# Side-chain substitutions in a nanobody designed against acyl carrier protein

The starting design was a nanobody modelled against bacterial acyl carrier protein, which carries growing fatty acid chains.

Target sequence: MMTAVEDRIYRVVSDIMGVPVGEINDESSPDTIAAWESLSHISLVLGLEAEFGISLDPEDVLEMLSVGLIKTILSEKVAA

Starting nanobody: QVQLQESGGGLEQAGDSLRLSCAASGLTLSRYSIGWFRQAPGKEREFVAYITSRRNFTYYTNSVKGRFTISRDNAKNTVYLQMNSLKPEDTAVYYCARHNGSGLPLRAEYYDYWGQGTQVTVSS

This is the structural model for those sequences.
């Protein structure tokens, strides 16, 4: 958890899902976090768009199924 | 009429491989995200694998990761589930389903068309 982008992602996930940031890792997903359901997923997407000043398309949203996957998708969007 | 039909189920020994097919009529599968679910006796239907429509992104439940592979053959309008290193706990009726375009693909409630299911039984 050494990159500024990674830290910001973890904080947004923590805030939206109500889970301490220290409990979040790349395996964190709707299967491991009970609060992570369809409505909070939408809130997470909006939170990430606001945090990074980006737009996520519908296919991106459907592929954001773990924190690790979110990191991959966002690093491509931010680096561009 | 939209229909999904699973096939390829059967009785296998632990460690064997099996390939399931999900063929569609009345819809073009390449336009939709497709999921595989399974239901063991006395249990709720659980998510197995998912493939997206445009990028063919794949995602798997942890218990099958590294053993199962979902794939798509657009020319045959078919989605496959290759199941390697089968275990007795993989015993279930396997269903393919079309994602309705919104909501988390890990949740069965966001799928609007389902096949009839194909039985997979793995003996120890």

All structures and binding outcomes here came from computer prediction, not measurement. Residues are numbered sequentially along each chain, without an antibody numbering scheme, and every substitution is in the nanobody.

The nanobody sat on the target through its CDR2 and CDR3 loops. In CDR2, Arg55 formed salt bridges with target Asp57, Asp60 and Glu63, while Thr52 and Phe57 also met Glu63. In CDR3, Leu104, Pro105, Leu106 and Tyr110 covered a patch including target Pro30, Ser38, His41 and Leu65.

## Step 1: Y59F and G103Y

Tyr59 in CDR2 hydrogen-bonded to the backbone of target Leu65 and lay against Leu65 and Leu69. Gly103 in CDR3 grazed target Ser38 and Leu62. Predicted binding was essentially unchanged, and neither substitution was kept. Phe59 lost the hydrogen bond but met target Ser29, Asp31 and Leu65, and Tyr103 rested on Ser38, so gains may have offset losses.

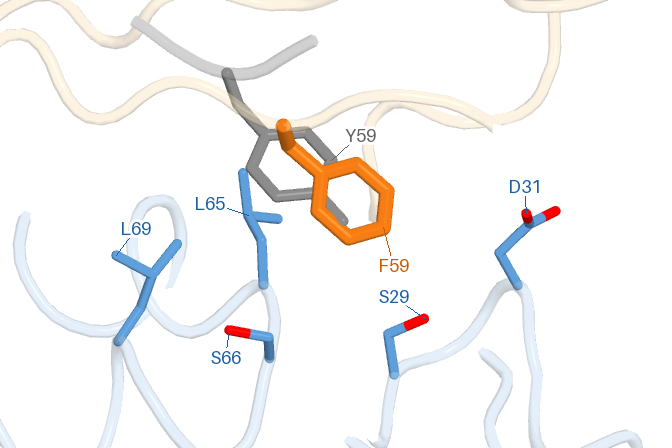
Y59F near target Asp31, Leu65 and Leu69, with the old side chain gray, the new one orange and target residues blue. The close-ups each come from a single predicted structure, whose polar contacts are dashed; only those that persist from model to model count as bonds in the text.

## Step 2: S33N and S53W

Ser33 in CDR1 had no stable contact, and Ser53 in CDR2 only brushed target Glu59. The modelled interface improved greatly, and this variant became the working design. Asn33 and Trp53 both hydrogen-bonded to Glu59, the tryptophan also lay against it, and nanobody His99 gained contact with target Leu62. Longer hydrogen-bond donors probably reached a carboxylate that the serines could not, though neither substitution was tested alone.

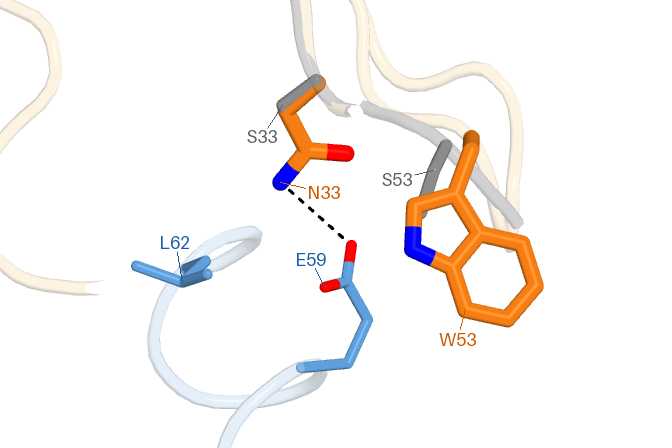
S33N and S53W near target Glu59 and Leu62, with the old binder overlaid on the new pose.

## Step 3: Y59R

Tyr59 now hydrogen-bonded to target Ser29 and touched Leu65. With arginine there, predicted binding held level, and the working design stood. Arg59 kept those contacts and added a salt bridge to target Asp31, perhaps too exposed to water to contribute much.

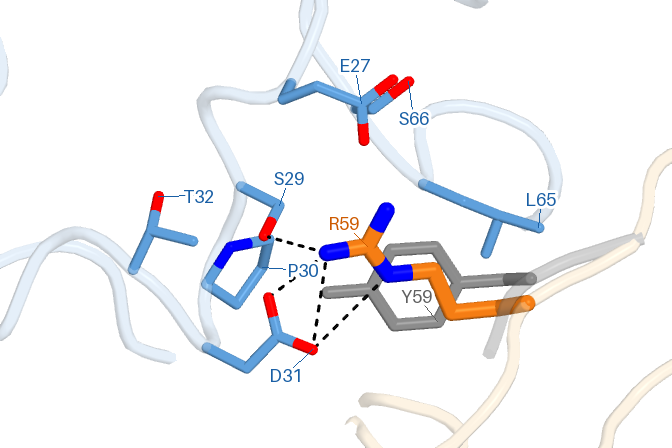
Y59R near target Ser29, Asp31 and Leu65.

## Step 4: T58F

Thr58 in CDR2 lay just within reach of target Leu69. The modelled interface was no better or worse, so threonine stayed. Phe58 only skimmed target Leu65 and Leu69, apparently burying little of its ring.

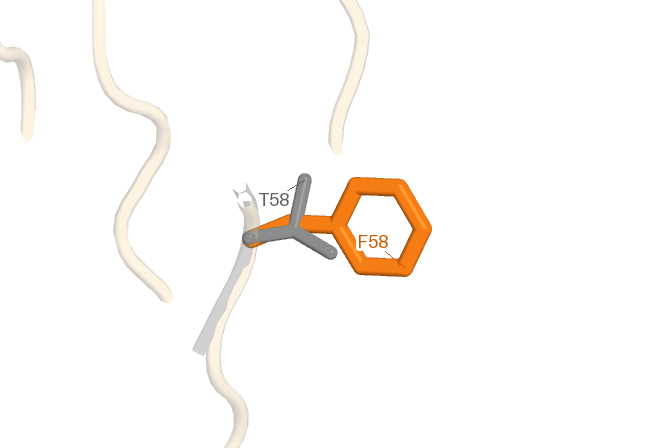
T58F, with no target residue close enough to draw.

## Step 5: Y59R and S102Y

Tyr59, beside target Ser29 and Leu65, was replaced together with CDR3 Ser102, which grazed target Leu62. Again predicted binding hardly moved, and the pair was set aside. Arg59 formed salt bridges with target Glu27 and Asp31, while Tyr102 found no lasting partner.

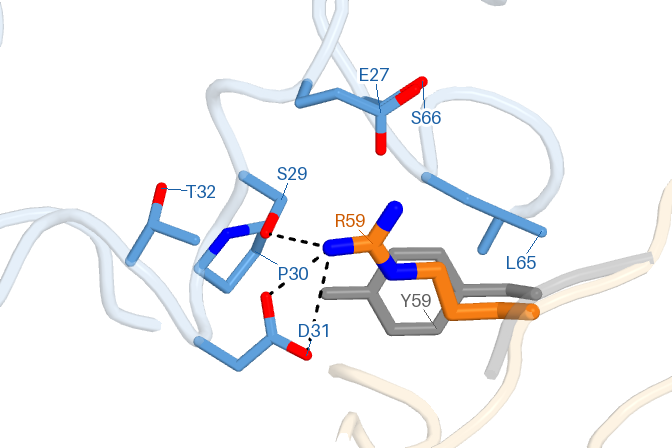
Y59R near target Glu27, Ser29 and Asp31.

## Step 6: R31K, N33S, W53R and N56G

Asn33 and Trp53 both held target Glu59, Asn56 brushed target Glu63, and Arg31 made no stable contact. The combination was predicted to weaken binding and was dropped. Arg53 formed a salt bridge with Glu59, but Ser33 lost its hydrogen bond and nanobody His99 left target Leu62. The added charge seemingly could not replace the asparagine and tryptophan arrangement.

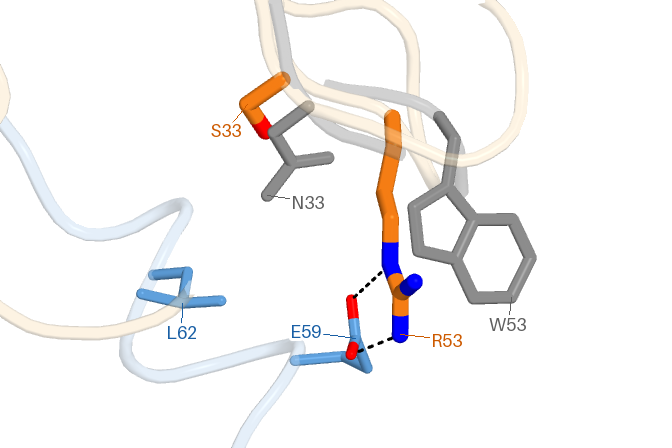
W53R and N33S near target Glu59 and Leu62.

## Step 7: T52K and F57N

In CDR2, Thr52 hydrogen-bonded to target Glu63, and Phe57 covered target Glu63, Leu69, Thr72 and Ile73. The modelled interface deteriorated sharply, and both were retained. The variant could not be placed reliably. Lysine may have been too long for the threonine's space, and polar asparagine would poorly cover a largely hydrophobic patch.

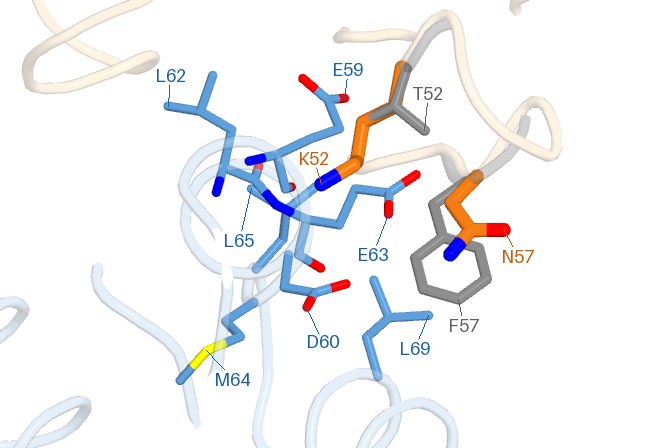
T52K and F57N near target Glu63 and Leu69, overlaid on the earlier pose.

## Step 8: R55F and Y59F

Arg55 formed salt bridges with target Asp60, Glu63 and Glu76 and lay against Ile73, while Tyr59 met target Ser29 and Leu65. These substitutions were predicted to weaken binding severely and were discarded. No dependable pose emerged. Because Y59F had been tolerated in step 1, removing the positive charge from an acidic cluster was the likelier cause.

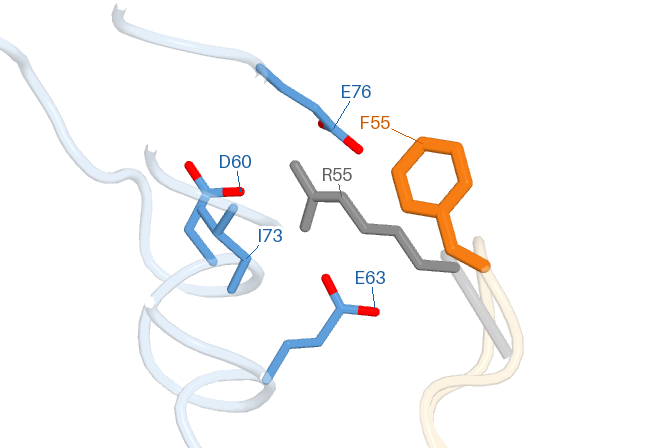
R55F near target Asp60, Glu63 and Glu76, overlaid on the earlier pose.

## Step 9: R55K, F57V, Y59K and L106T

Arg55 occupied the acidic cluster, Phe57 covered target Leu69 and Ile73, Tyr59 met target Ser29 and Leu65, and CDR3 Leu106 touched target Pro30. Predicted binding fell steeply, leaving the working design in place. With the pose uncertain, no substitution could be singled out, although valine and threonine both offered less hydrophobic surface.

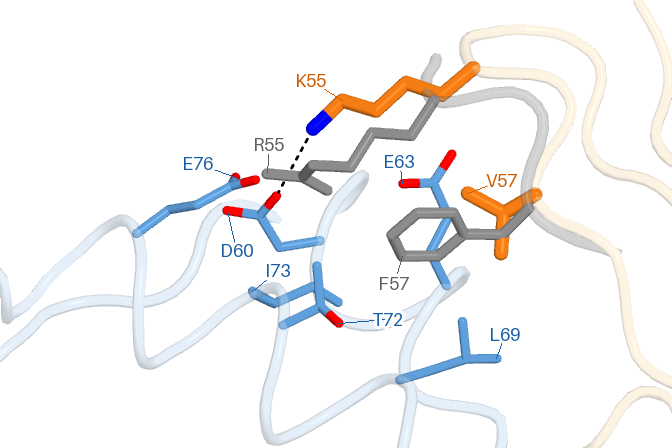
R55K and F57V near target Asp60, Glu63, Leu69 and Ile73.

## Step 10: N33R and Y59V

Asn33 hydrogen-bonded to target Glu59, and Tyr59 to target Ser29. The modelled interface deteriorated, and neither substitution was carried forward. Arg33 formed a salt bridge with Glu59 and touched target Leu62, while Val59 kept only target Leu65. Nanobody His99 and Leu104 lost contact with target Leu62 and Ser38, respectively, suggesting that CDR3 had been disturbed.

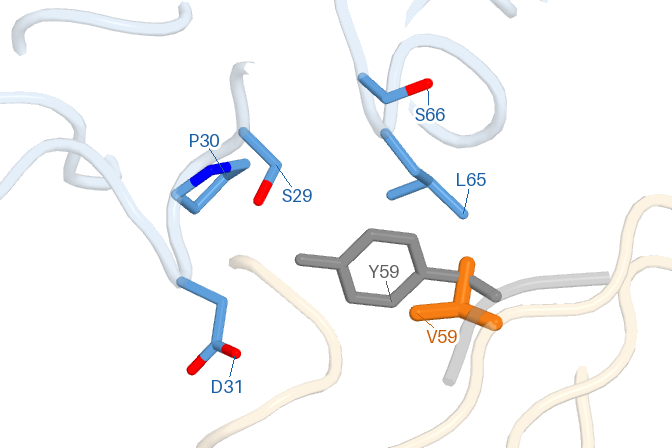
Y59V near target Ser29 and Leu65.

## Step 11: R55K and Y59L

Arg55 bridged target Asp60, Glu63 and Glu76, and Tyr59 lay by target Ser29 and Leu65. A large weakening of binding was predicted, and the variant was rejected. Its position on the target was unresolved. Lysine preserves the charge but lacks arginine's broad guanidinium group, which can engage several carboxylates at once. That could explain the loss, although Y59L may have contributed.

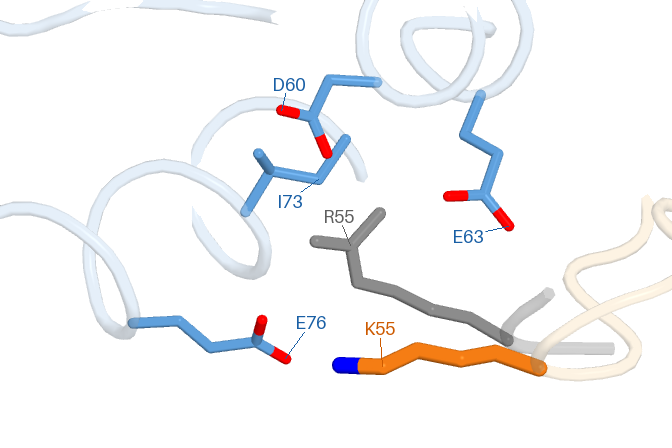
R55K near target Asp60, Glu63 and Glu76, overlaid on the earlier pose.

## Step 12: N56G, T58F, Y59R and S102Y

Asn56, Thr58 and Ser102 grazed target Glu63, Leu69 and Leu62, respectively, while Tyr59 met target Ser29 and Leu65. Together the substitutions were predicted to strengthen binding, and all entered the working design. Arg59 kept the tyrosine's contacts and added salt bridges to target Glu27 and Asp31, plus a hydrogen bond to the Glu27 backbone. The others made little or no contact. Since T58F, Y59R and S102Y had been neutral earlier, the gain may have depended on the combination, perhaps with Gly56 easing the CDR2 turn.

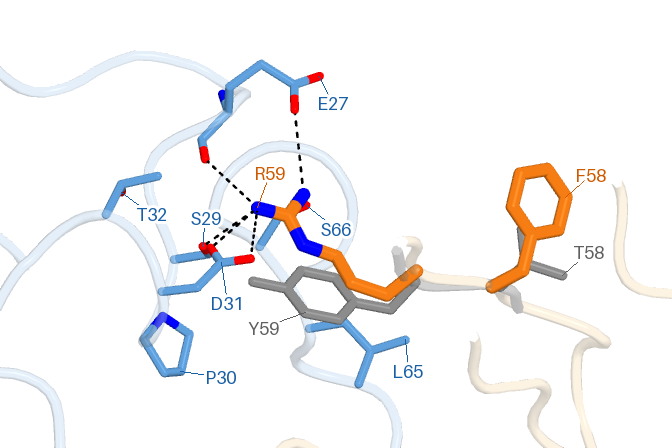
Y59R and T58F, with target Glu27, Ser29, Asp31 and Leu65.

## Step 13: F57L and G101A

Phe57 spanned target Glu63, Leu69, Thr72 and Ile73, and CDR3 Gly101 brushed target Leu62. The modelled interface deteriorated markedly, so the working design was kept. Leu57 no longer reached Thr72 or Ile73, Ala101 added nothing evident, and nanobody Arg59 lost its salt bridge to target Glu27. Leucine was probably too small, though alanine may also have strained CDR3.

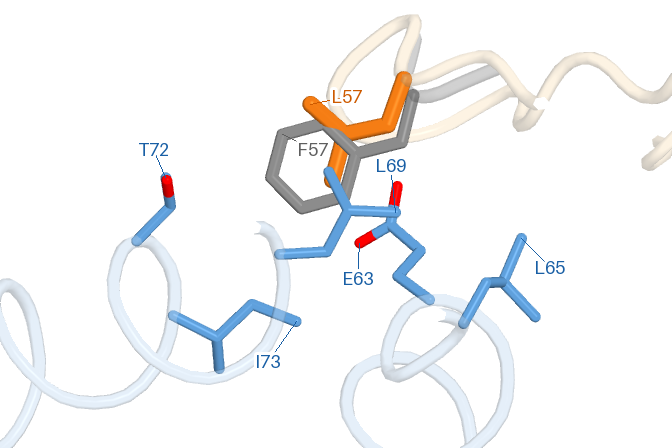
F57L near target Leu69, Thr72 and Ile73.

## Step 14: W53Y, R54Y, G101D and P105V

Trp53 held target Glu59, and Arg54 formed salt bridges with target Asp57 and Asp60. In CDR3, Gly101 grazed target Leu62 and Pro105 touched Leu65. Binding was predicted to weaken greatly, and the set was dropped. Tyr53 scarcely reached Glu59, Tyr54 lost the salt bridges, Asp101 met Leu62, and Val105 stayed on Leu65. Removing positive charge and adding negative charge probably suited this acidic surface poorly.

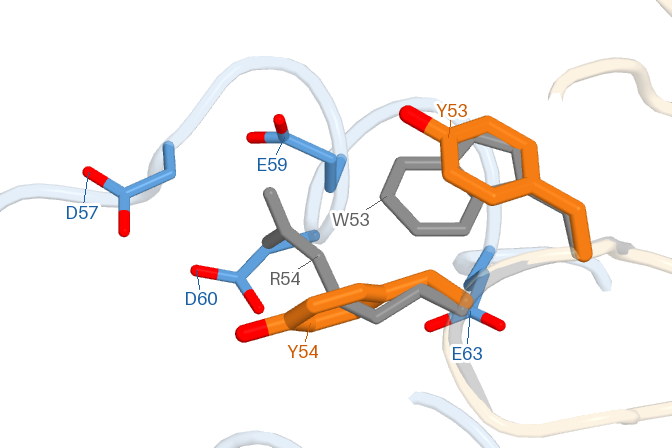
R54Y and W53Y near target Asp57, Glu59 and Asp60.

## Step 15: R54K

Besides pairing with target Asp57 and Asp60, Arg54 lay against Glu59. This substitution was predicted to weaken binding, and arginine stayed. Lys54 preserved the salt bridges but lost the Glu59 contact, suggesting that arginine's shape mattered as well as its charge.

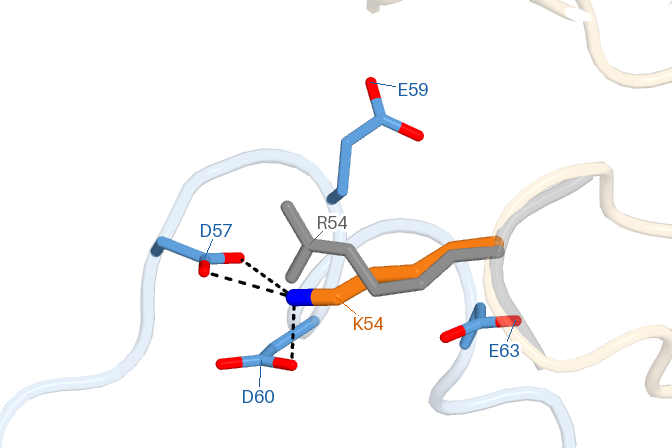
R54K near target Asp57, Glu59 and Asp60.

## Step 16: Y110M

Tyr110 in CDR3 hydrogen-bonded to target Ser38. With methionine, the modelled interface deteriorated substantially, and tyrosine was retained. Met110 made no stable contact, and nanobody Leu104 also left Ser38. The tyrosine may have both anchored this edge and supported the loop.

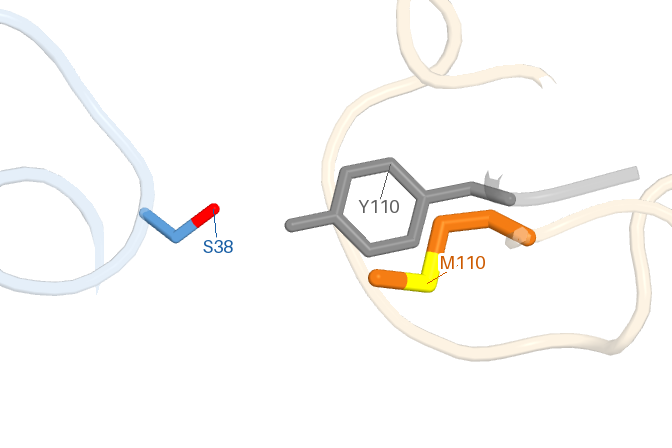
Y110M near target Ser38.

## Step 17: N33V and F57W

Asn33 at this stage only grazed target Leu62, while Phe57 still covered target Glu63, Leu69, Thr72 and Ile73. Predicted binding dropped heavily, and both substitutions were rejected. No reliable pose was found. Tryptophan may have overfilled the site, and valine's side chain could not hydrogen-bond to nearby target Glu59.

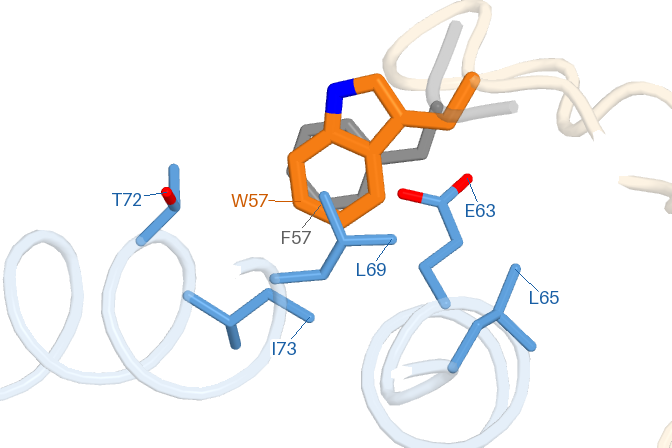
F57W near target Glu63, Leu69 and Ile73.

## Step 18: R107P

Arg107 in CDR3 had no persistent target contact. Proline was predicted to strengthen binding and joined the working design. Pro107 did not engage the target either, but nanobody Tyr50 gained a hydrogen bond to the target Leu62 backbone, Pro105 reached Leu62, and Tyr102 met target Pro58. Nanobody Arg59 and Lys65 lost salt bridges to target Glu27, and Arg59 its hydrogen bond to Ser29. Proline may have stiffened CDR3 in a better-fitting shape.

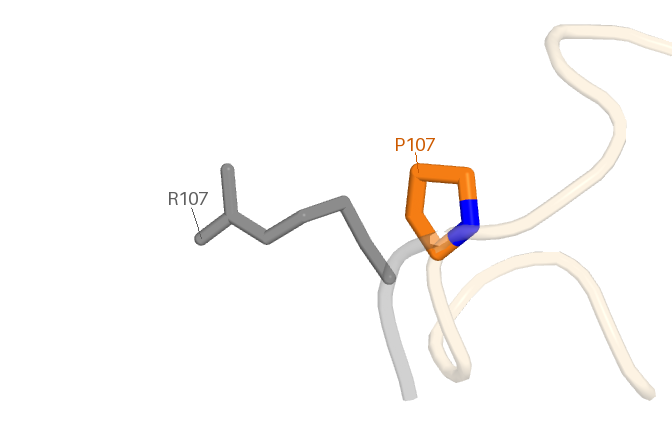
R107P, with no target residue close enough to draw.

## The final design

The best design overall came from step 18 and carried S33N, S53W, N56G, T58F, Y59R, S102Y and R107P. Its interface was modelled with confidence, and it was predicted to bind far better than the starting design.

Final nanobody: QVQLQESGGGLEQAGDSLRLSCAASGLTLSRYNIGWFRQAPGKEREFVAYITWRRGFFRYTNSVKGRFTISRDNAKNTVYLQMNSLKPEDTAVYYCARHNGYGLPLPAEYYDYWGQGTQVTVSS

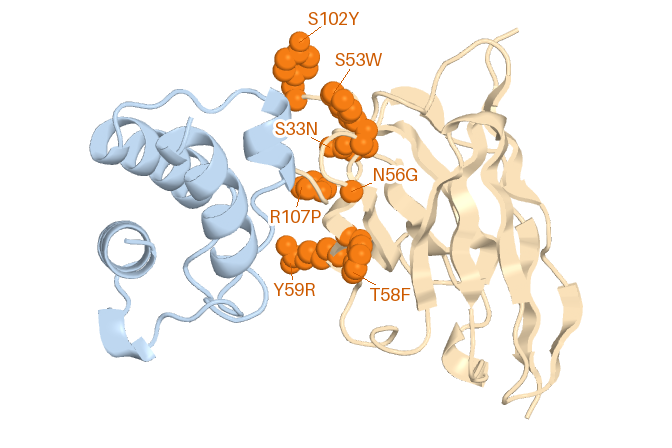
The final complex, with the target pale blue, the binder pale orange and side chains differing from the start as orange spheres.

## What the target wants from a binder

The predictions favor a CDR2 that matches the target's acidic surface in both charge and shape. Nanobody Arg54 and Arg55 served target Asp57, Asp60, Glu63 and Glu76, with Thr52 hydrogen-bonding to Glu63. Target Glu59 was best met by the neutral pair Asn33 and Trp53, and the Leu69, Thr72 and Ile73 patch by Phe57. In CDR3, the models favor hydrophobic Leu104 and Pro105 against target His41, Leu62 and Leu65, tyrosine at 110 and proline at 107. Nanobody position 59 was more tolerant, accepting tyrosine, phenylalanine or arginine.

The predictions argue against lysine or aromatic residues at nanobody positions 54 and 55, and against smaller or larger side chains at 57, although most of this evidence came from combined substitutions. Extra salt bridges alone did not reliably improve predicted binding.